Engineer: The target is the pyridoxal phosphate homeostasis protein from Bacillota, possibly a single domain of it. The binder is a 78-residue minibinder.

Target sequence: MILLDNLQKVRDEVAKYDRNVHLVAACKMQSKDTIDKFMSVAPDFALGENRVQEFVEHYDEKYVWHIIGQLQTNKVKYVVGKVDLIHSLDRAELAKEIEKQAVKHDVIQKCLVEINMGAEITKGGVRPEETLDFIQSMKDYPHIEIKGVMSVLPNLEDKTELARLYDKLQRIFEDAKSIKQDGVNVEYLSAGMSNDYKIALEHGSNMIRLGRVLFGERVAHAPQVPNN

Starting design: MSKKNRTAAKSIRNALRQVKKDLRDARRRLRARARALKKAKSKKEKKRLKRLMRYFKKYIKALKRRIRFLEAALRALQ

Structure prediction before any mutation:
């Protein structure tokens, strides 16, 4: 199902901003037919996949693909060479495997560094205070290009605290833009999903990842449990 | 053009602007690697530069396809 009225509301909200806002459709649990129908009405969207298995099943070279979920090192070989952007770079082990596969496929892989803005240490992402050092450590990986940062902010009912976290994220993004290093061209702040993209836009996000607002709620059609 | 089509067209034009910027950047990077290849002295460095140039050529082709796709979509709204 494609929620066309909601697509229009998203376009209207984005149009309030002079900056270019990049649009990513999170297509987890969607059929290939639904993806094709969506792209016929929203060709400006990139397609975001949370799980590598779904990406492999849905891949079509005519579309622009992102990986927006946590990426296991043993799955990197299935995405490098095919995806335009990996949002979930958060550890040296992952960078090393991305570099290896990028060399093998003769590509430069664009990545965003994922930041853990929440309190849960077990969630993905680098610590906020370690982000700039982690970006700079990518100098060891010449086939990786760092294009910005990404975060999934916690689902807080306290909107004042949520706004404070978005402010902190925006400051990290602005500081990262000042890094002068080959292979570091920070341009993207990937933040904001169906429940909070308006706040994310107010706090400087220029890339939003929309699923439920575009496709509604769906039951899983794959046997594997999603790796979020 | 309807209100829905105007906001869709704006979004498509923004995407098109970005891809055209990426194309200009990719062409600049390809030319820089071609210049470096002329100056390269080692066999290993020449091989590395040739592989990077092959990447940028493929990437440029992909960007051109993306541009045609978006231009066609924009025409369909008009």
């Amino acid at each position: 199902m494609i929620l066309l009225d909601n697509l229009q509301k998203v376009r209207d909200e984005v149009a309030k901003y002079d900056r270019n806002v990049h649009l990513v459709a999170a297509c987890k649990m969607q059929s290939k037919d639904t993806i094709d129908k969506f792209m016929s009405v929203a060709p400006d969207f990139a397609l975001g996949e949370n799980r590598v298995q779904e990406f492999v099943e849905h891949y079509d070279e005519k579309y622009v693909w992102h990986i927006i979920g946590q990426l296991q090192t043993n799955k990197v070989k299935y995405v490098v060479g095919k995806v335009d952007l990996i949002h979930s770079l958060d550890r040296a082990e992952l960078a090393k495997e991305i570099e290896k596969q990028a060399v093998k496929h003769d590509v430069i892989q664009k990545c965003l560094v994922e930041i853990n803005m929440g309190a849960e240490i077990t969630k993905g992402g680098v610590r906020p205070e370690e982000t700039l050092d982690f970006i700079q450590s990518m100098k060891d990986y010449p086939h990786i290009e760092i294009k910005g940062v990404m975060s999934v902010l916690p689902n807080l009912e306290d909107k004042t605290e949520l706004a404070r976290l978005y402010d902190k994220l925006q400051r990290i993004f602005e500081d990262a833009k000042s890094i002068k290093q080959d292979g570091v061209n920070v341009e993207y702040l990937s933040a904001g999903m169906s429940n909070d993209y308006k706040i994310a836009l107010e706090h400087g996000s220029n890339m939003i990842r929309l699923g439920r607002v575009l496709f509604g709620e769906r039951v899983a059609h794959a046997p594997q449990v999603p790796n979020n | 053009m309807s209100k829905k089509n105007r906001t869709a067209a704006k979004s498509i034009r923004n995407a098109l602007r970005q891809v055209k910027k990426d194309l200009r950047d990719a062409r600049r990077r390809l030319r820089a690697r071609a210049r470096a290849l002329k100056k390269a002295k080692s066999k290993k460095e020449k091989k590395r530069l040739k592989r990077l140039m092959r990447y940028f050529k493929k990437y440029i082709k992909a960007l051109k396809r993306r541009i045609r796709f978006l231009e066609a979509a924009l025409r369909a709204l008009q």

Where is the site?

Analyst: It spans helices, strands and loops. The binder's first helix lies along target Q8, R11 and D44, while its second reaches from target D106 and I108 to P43. All structures and binding effects here are computed, not measured.

Engineer: The first design is N14P, in helix 1. Binder N14 only grazes target N20. Is binding tighter or looser?

Analyst: Looser, the prediction says. Proline still grazes N20, but binder K4, K10 and A15 lose contacts. Proline lacks the backbone NH a helix needs, so it probably distorts this stretch.

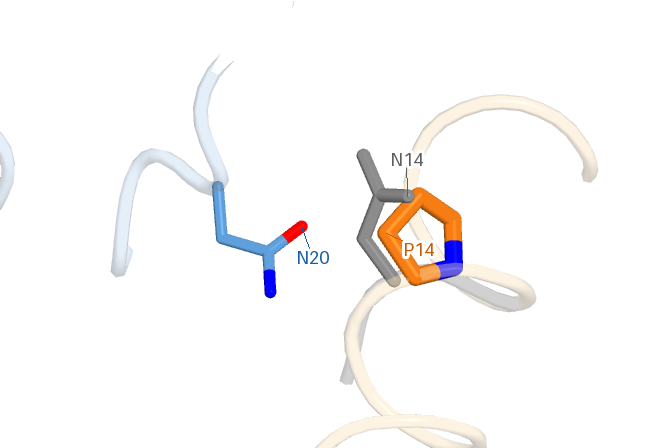
N14P beside target N20, with the old side chain gray, the new one orange and target residues blue. These views use one predicted model apiece and draw its polar contacts as dashes; the text counts only contacts that most of the models share.

Engineer: Next is T7S with I12V. Binder T7 hydrogen-bonds to target Q8 and touches R11, and binder I12 rests against target P43 and D44. If I were ordering it, should I expect better or worse binding?

Analyst: Worse; predicted binding drops. S7 adds a hydrogen bond to target D12, but V12 no longer reaches P43, and binder R54 loses its salt bridge to target D106. Smaller side chains may loosen the fit, though neither substitution can be blamed individually.

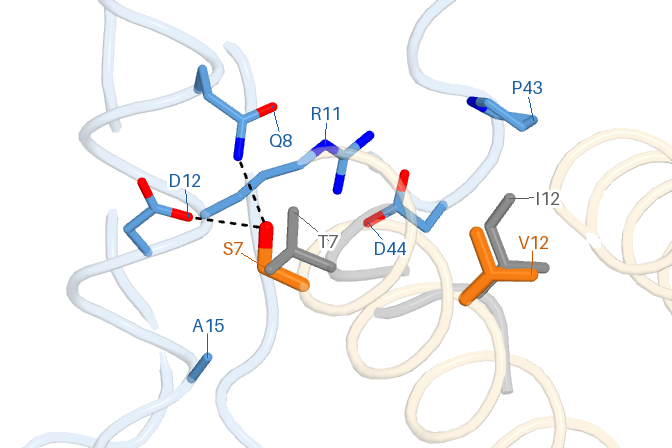
T7S and I12V with target Q8, R11, D12, A15, P43 and D44.

Engineer: Binder L70, in helix 2, leans on target P43. Does L70D undermine what the working design does well?

Analyst: Yes, predicted binding is far weaker, and the binder can no longer be placed reliably. A charged carboxylate is probably a poor partner for proline's nonpolar ring, especially with acidic target D44 nearby.

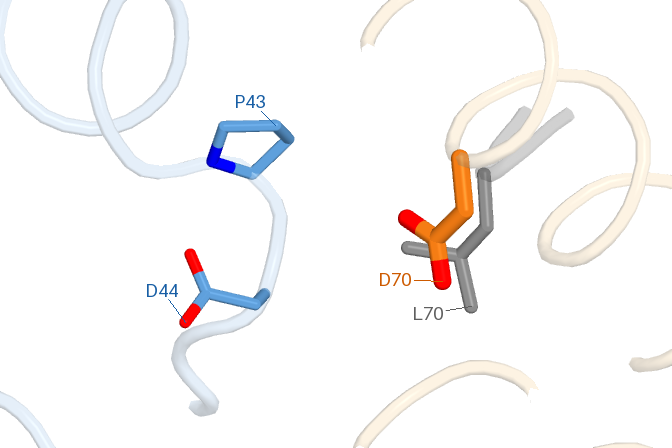
L70D with target P43 and D44.

Engineer: Binder L52, also in helix 2, contacts target I108. Is binding preserved with L52F?

Analyst: Preserved and improved, by prediction. Phenylalanine keeps I108 and also reaches target P142 and H143, so the larger ring likely covers surface that leucine left open. The working design now carries L52F.

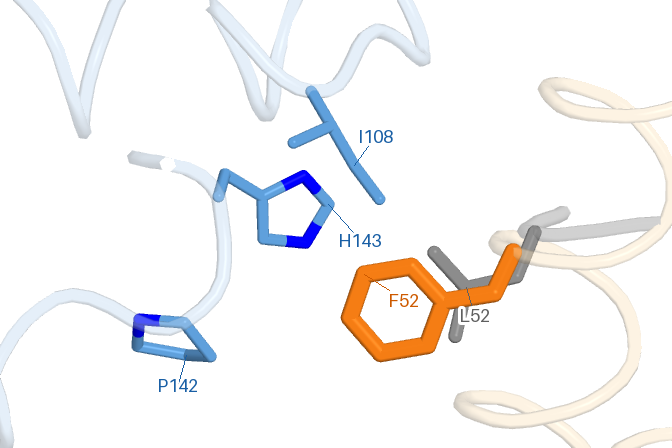
L52F with target I108, P142 and H143.

Engineer: Binder K10 and N14 just brush target A15 and N20, respectively. Does K10R with N14D reduce affinity?

Analyst: No, computed affinity seems steady. R10 lies against A15 and hydrogen-bonds to its backbone, D14 still only brushes N20, and binder F52 loses target P142. Gains and losses may cancel. The pair is not kept.

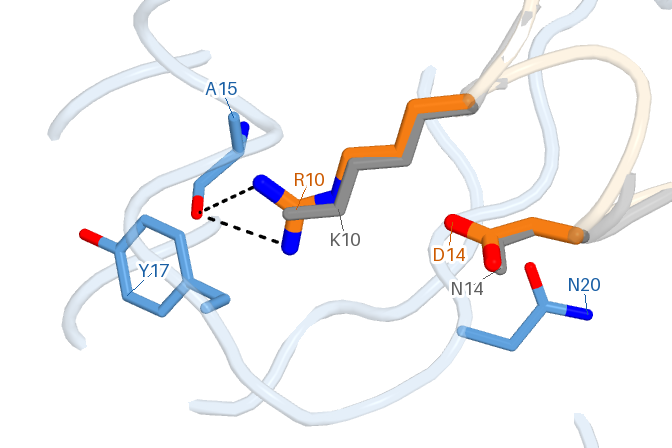
K10R and N14D with target A15, Y17 and N20.

Engineer: Binder R54, in helix 2, forms a salt bridge with target D106. Is R54Y predicted to bind less well than the working design?

Analyst: Yes, much weaker binding is predicted. Tyrosine finds no lasting partner, and the binder changes position, losing hydrogen bonds along helix 1. The charge pair probably helps hold it in place.

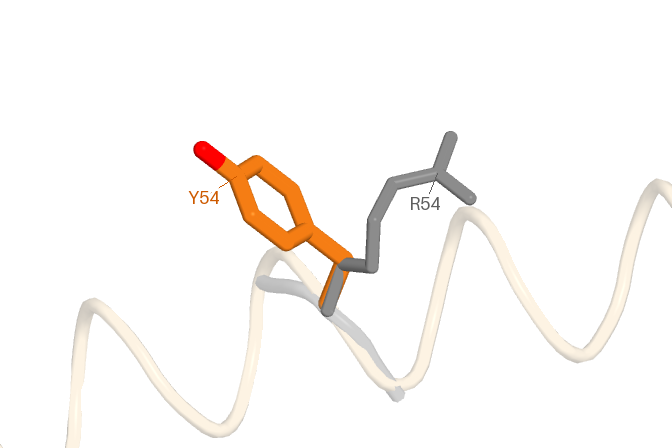
R54Y, with the old binder laid onto the new pose and no target residue close enough to draw.

Engineer: Further along helix 2, binder R66 lies against target V64. Does R66V bind more tightly or more loosely?

Analyst: Far more loosely, as modelled. Valine touches target K62 and V64, but the binder moves. Its F52 leaves target I108, and its D22 comes near the similarly charged target D84. Arginine's reach or charge may matter, and valine is also less suited to helices.

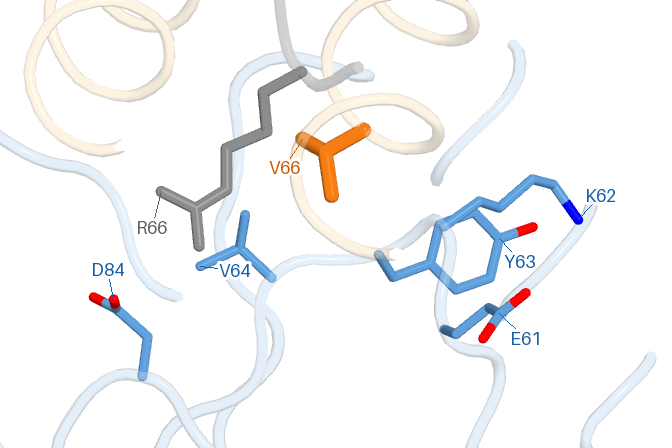
R66V with target E61, K62, Y63, V64 and D84.

Engineer: Binder F56, a helical turn beyond F52, also contacts target I108. Would F56M be a better or worse binder to order?

Analyst: Much worse, according to the prediction. Methionine keeps no stable contact, binder F52 loses target P142, and the salt bridge from binder R54 goes too. A flexible chain apparently cannot replace the broad, rigid ring.

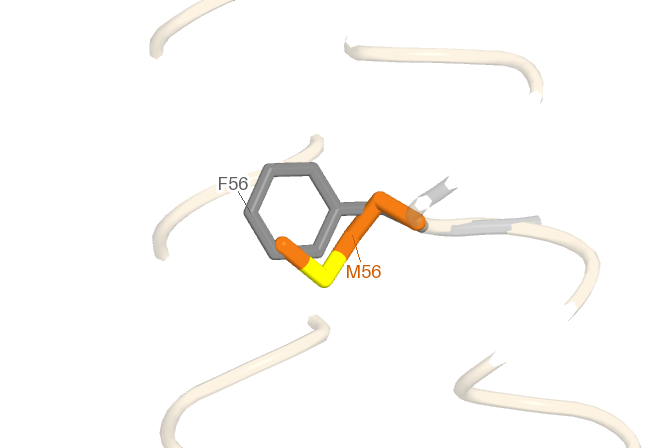
F56M, with the old binder laid onto the new pose and no target residue near enough to show.

Engineer: Binder K58, in helix 2, skims target H105 and D106. Does K58R undermine the working design?

Analyst: No, it keeps pace in the predictions. Arginine hydrogen-bonds to the D106 backbone, while binder Q18 loses a hydrogen bond to target N20 and binder F52 loses target P142. With no net gain, lysine stays.

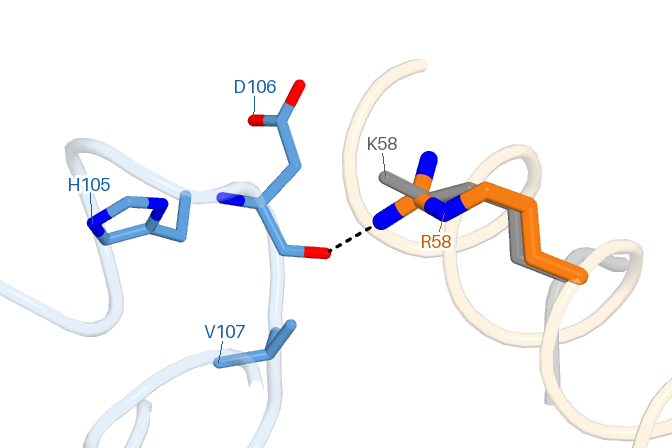
K58R with target H105, D106 and V107.

Engineer: Now R54Q with Y55E. Binder R54 pairs with target D106, and binder Y55 lies over target V107 and I108. Is binding preserved?

Analyst: No, it is predicted to fall sharply. Neither new residue holds on to the target, and the binder settles differently. Losing a positive charge and swapping a ring for an acid near D106 could both hurt, but their shares cannot be separated.

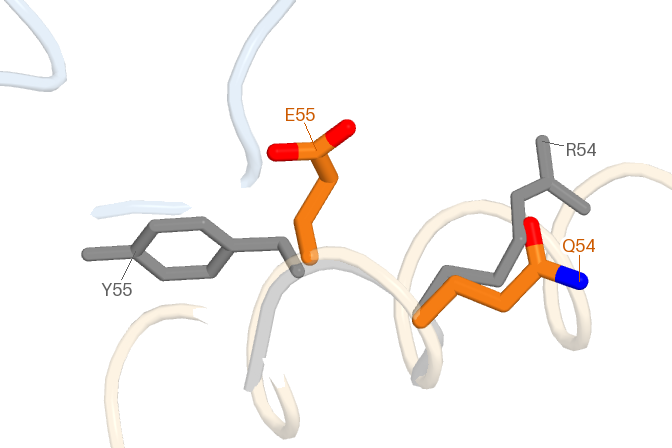
R54Q and Y55E, with the old binder laid onto the new pose and no target residue within drawing range.

Engineer: Does R54S alone, at that same salt bridge to target D106, reduce affinity?

Analyst: Yes, predicted affinity decreases, though less than with tyrosine. Serine makes no persistent contact. Every replacement tried here is uncharged and loses the bridge, which suggests that D106 needs a positive partner.

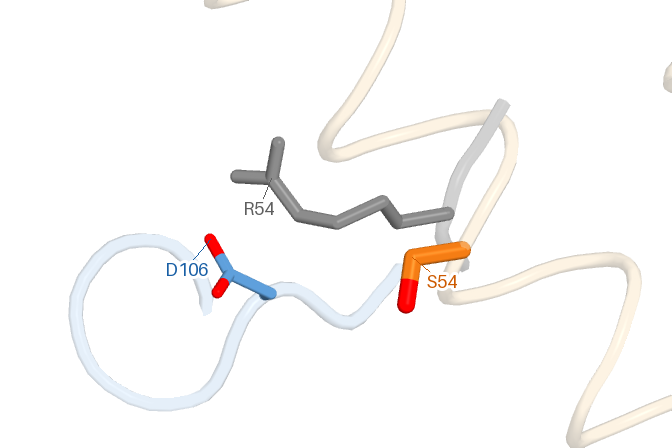
R54S with target D106.

Engineer: Binder A15 touches target D44, and binder F52 covers target I108, P142 and H143. Would you expect A15R with F52H to bind less well?

Analyst: Yes, far weaker binding is predicted. R15 hydrogen-bonds to the D44 backbone, while H52 abandons its patch for a hydrogen bond to target D106, and the binder is displaced. Histidine may be too polar there, or arginine too bulky at 15; this design cannot tell us which.

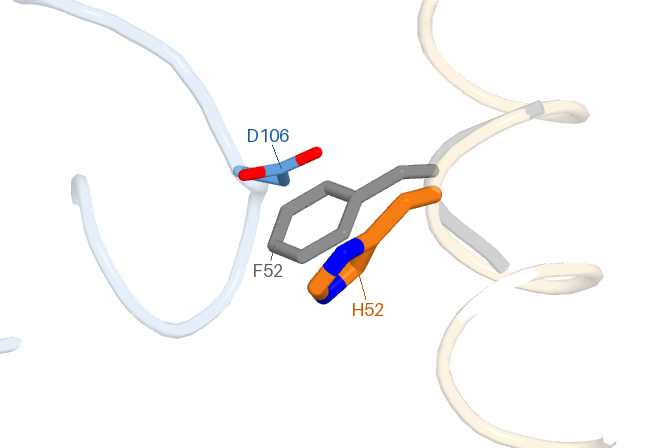
F52H with target D106, the old binder laid onto the new pose.

Engineer: Next is Q18L with A62K. Binder Q18, in helix 1, hydrogen-bonds to target N20 and touches H22. Binder A62, in helix 2, has no regular partner. Tighter or looser?

Analyst: Tighter than the working design, by prediction. L18 nestles against N20 and H22, and binder K62 just reaches target D84. Binder K4 also gains a salt bridge to target D5, and binder T7 a hydrogen bond to D12. Nonpolar contact at 18 or a positive charge near D84 could help, but neither is isolated. Both substitutions join L52F in the working design.

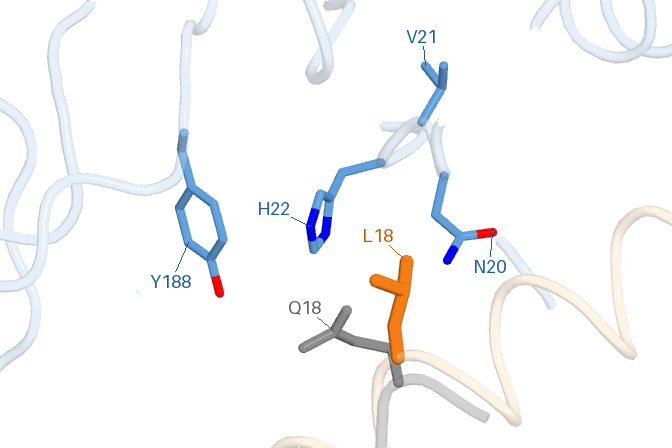
Q18L with target N20, V21, H22 and Y188.

Engineer: Binder I12 rests against target P43 and D44, and binder K58 now has no consistent contact. Is I12F with K58R a better or worse candidate to order?

Analyst: Neither; modelled binding is about the same. F12 keeps isoleucine's partners, and R58 gains a salt bridge and backbone hydrogen bond with target D106, while binder F52 loses target P142. As before, added contact at 58 brings no overall benefit, so the pair is left out.

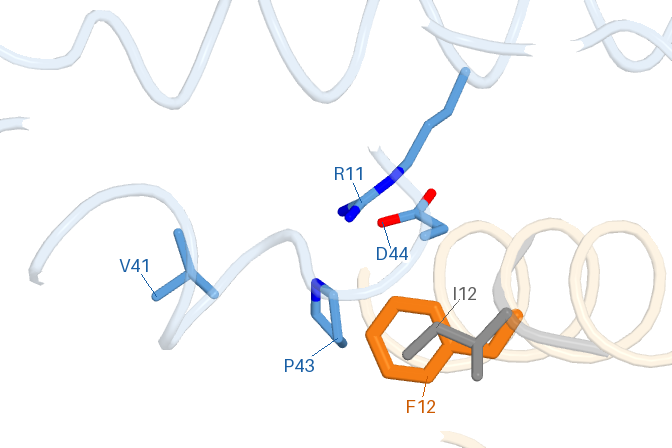
I12F with target R11, V41, P43 and D44.

Engineer: In helix 1, binder K4 pairs with target D5 and touches Q8, while binder R17 grazes target N20. Does K4E with R17A undermine the working design?

Analyst: No, predicted binding holds level. E4 loses the salt bridge but keeps Q8, and A17 still grazes N20. That bridge, near the binder's tip, probably contributes little. Neither substitution is adopted.

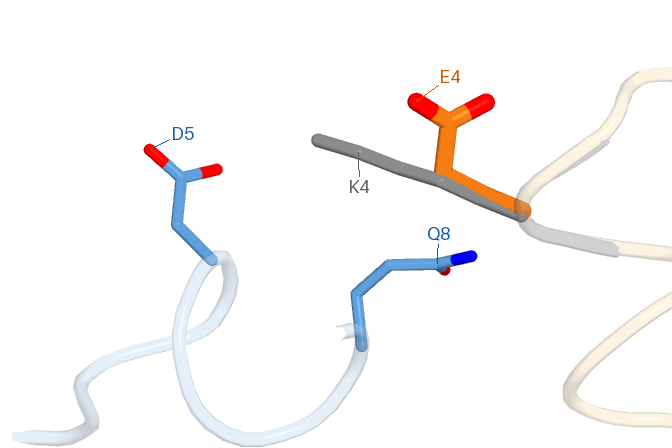
K4E with target D5 and Q8.

Engineer: Which design is best overall?

Analyst: The one with Q18L, L52F and A62K. It is predicted to bind better than the starting design, with a confidently modelled interface.

Final design: MSKKNRTAAKSIRNALRLVKKDLRDARRRLRARARALKKAKSKKEKKRLKRFMRYFKKYIKKLKRRIRFLEAALRALQ

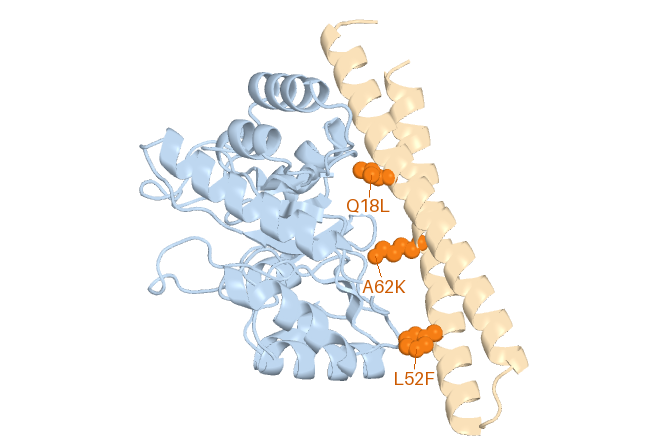
The final complex, with the target pale blue, the binder pale orange and the changed side chains as orange spheres.

Engineer: What does this target want from a binder?

Analyst: The predictions place most of the weight on helix 2. They favor aromatic rings at binder 52 and 56 around target I108, arginine at 54 for target D106, arginine at 66 by target V64, and a nonpolar residue such as leucine at 70 against target P43. Binder Y55 and A15 look worth keeping, and L18 with K62 is favored, though the evidence for these comes from paired substitutions.

The predictions argue against proline within helix 1, an acid facing P43, an uncharged residue at 54, methionine at 56 and valine at 66. Binder positions 4, 10, 17 and 58 appear more tolerant, and an extra polar contact is not enough by itself to improve predicted binding.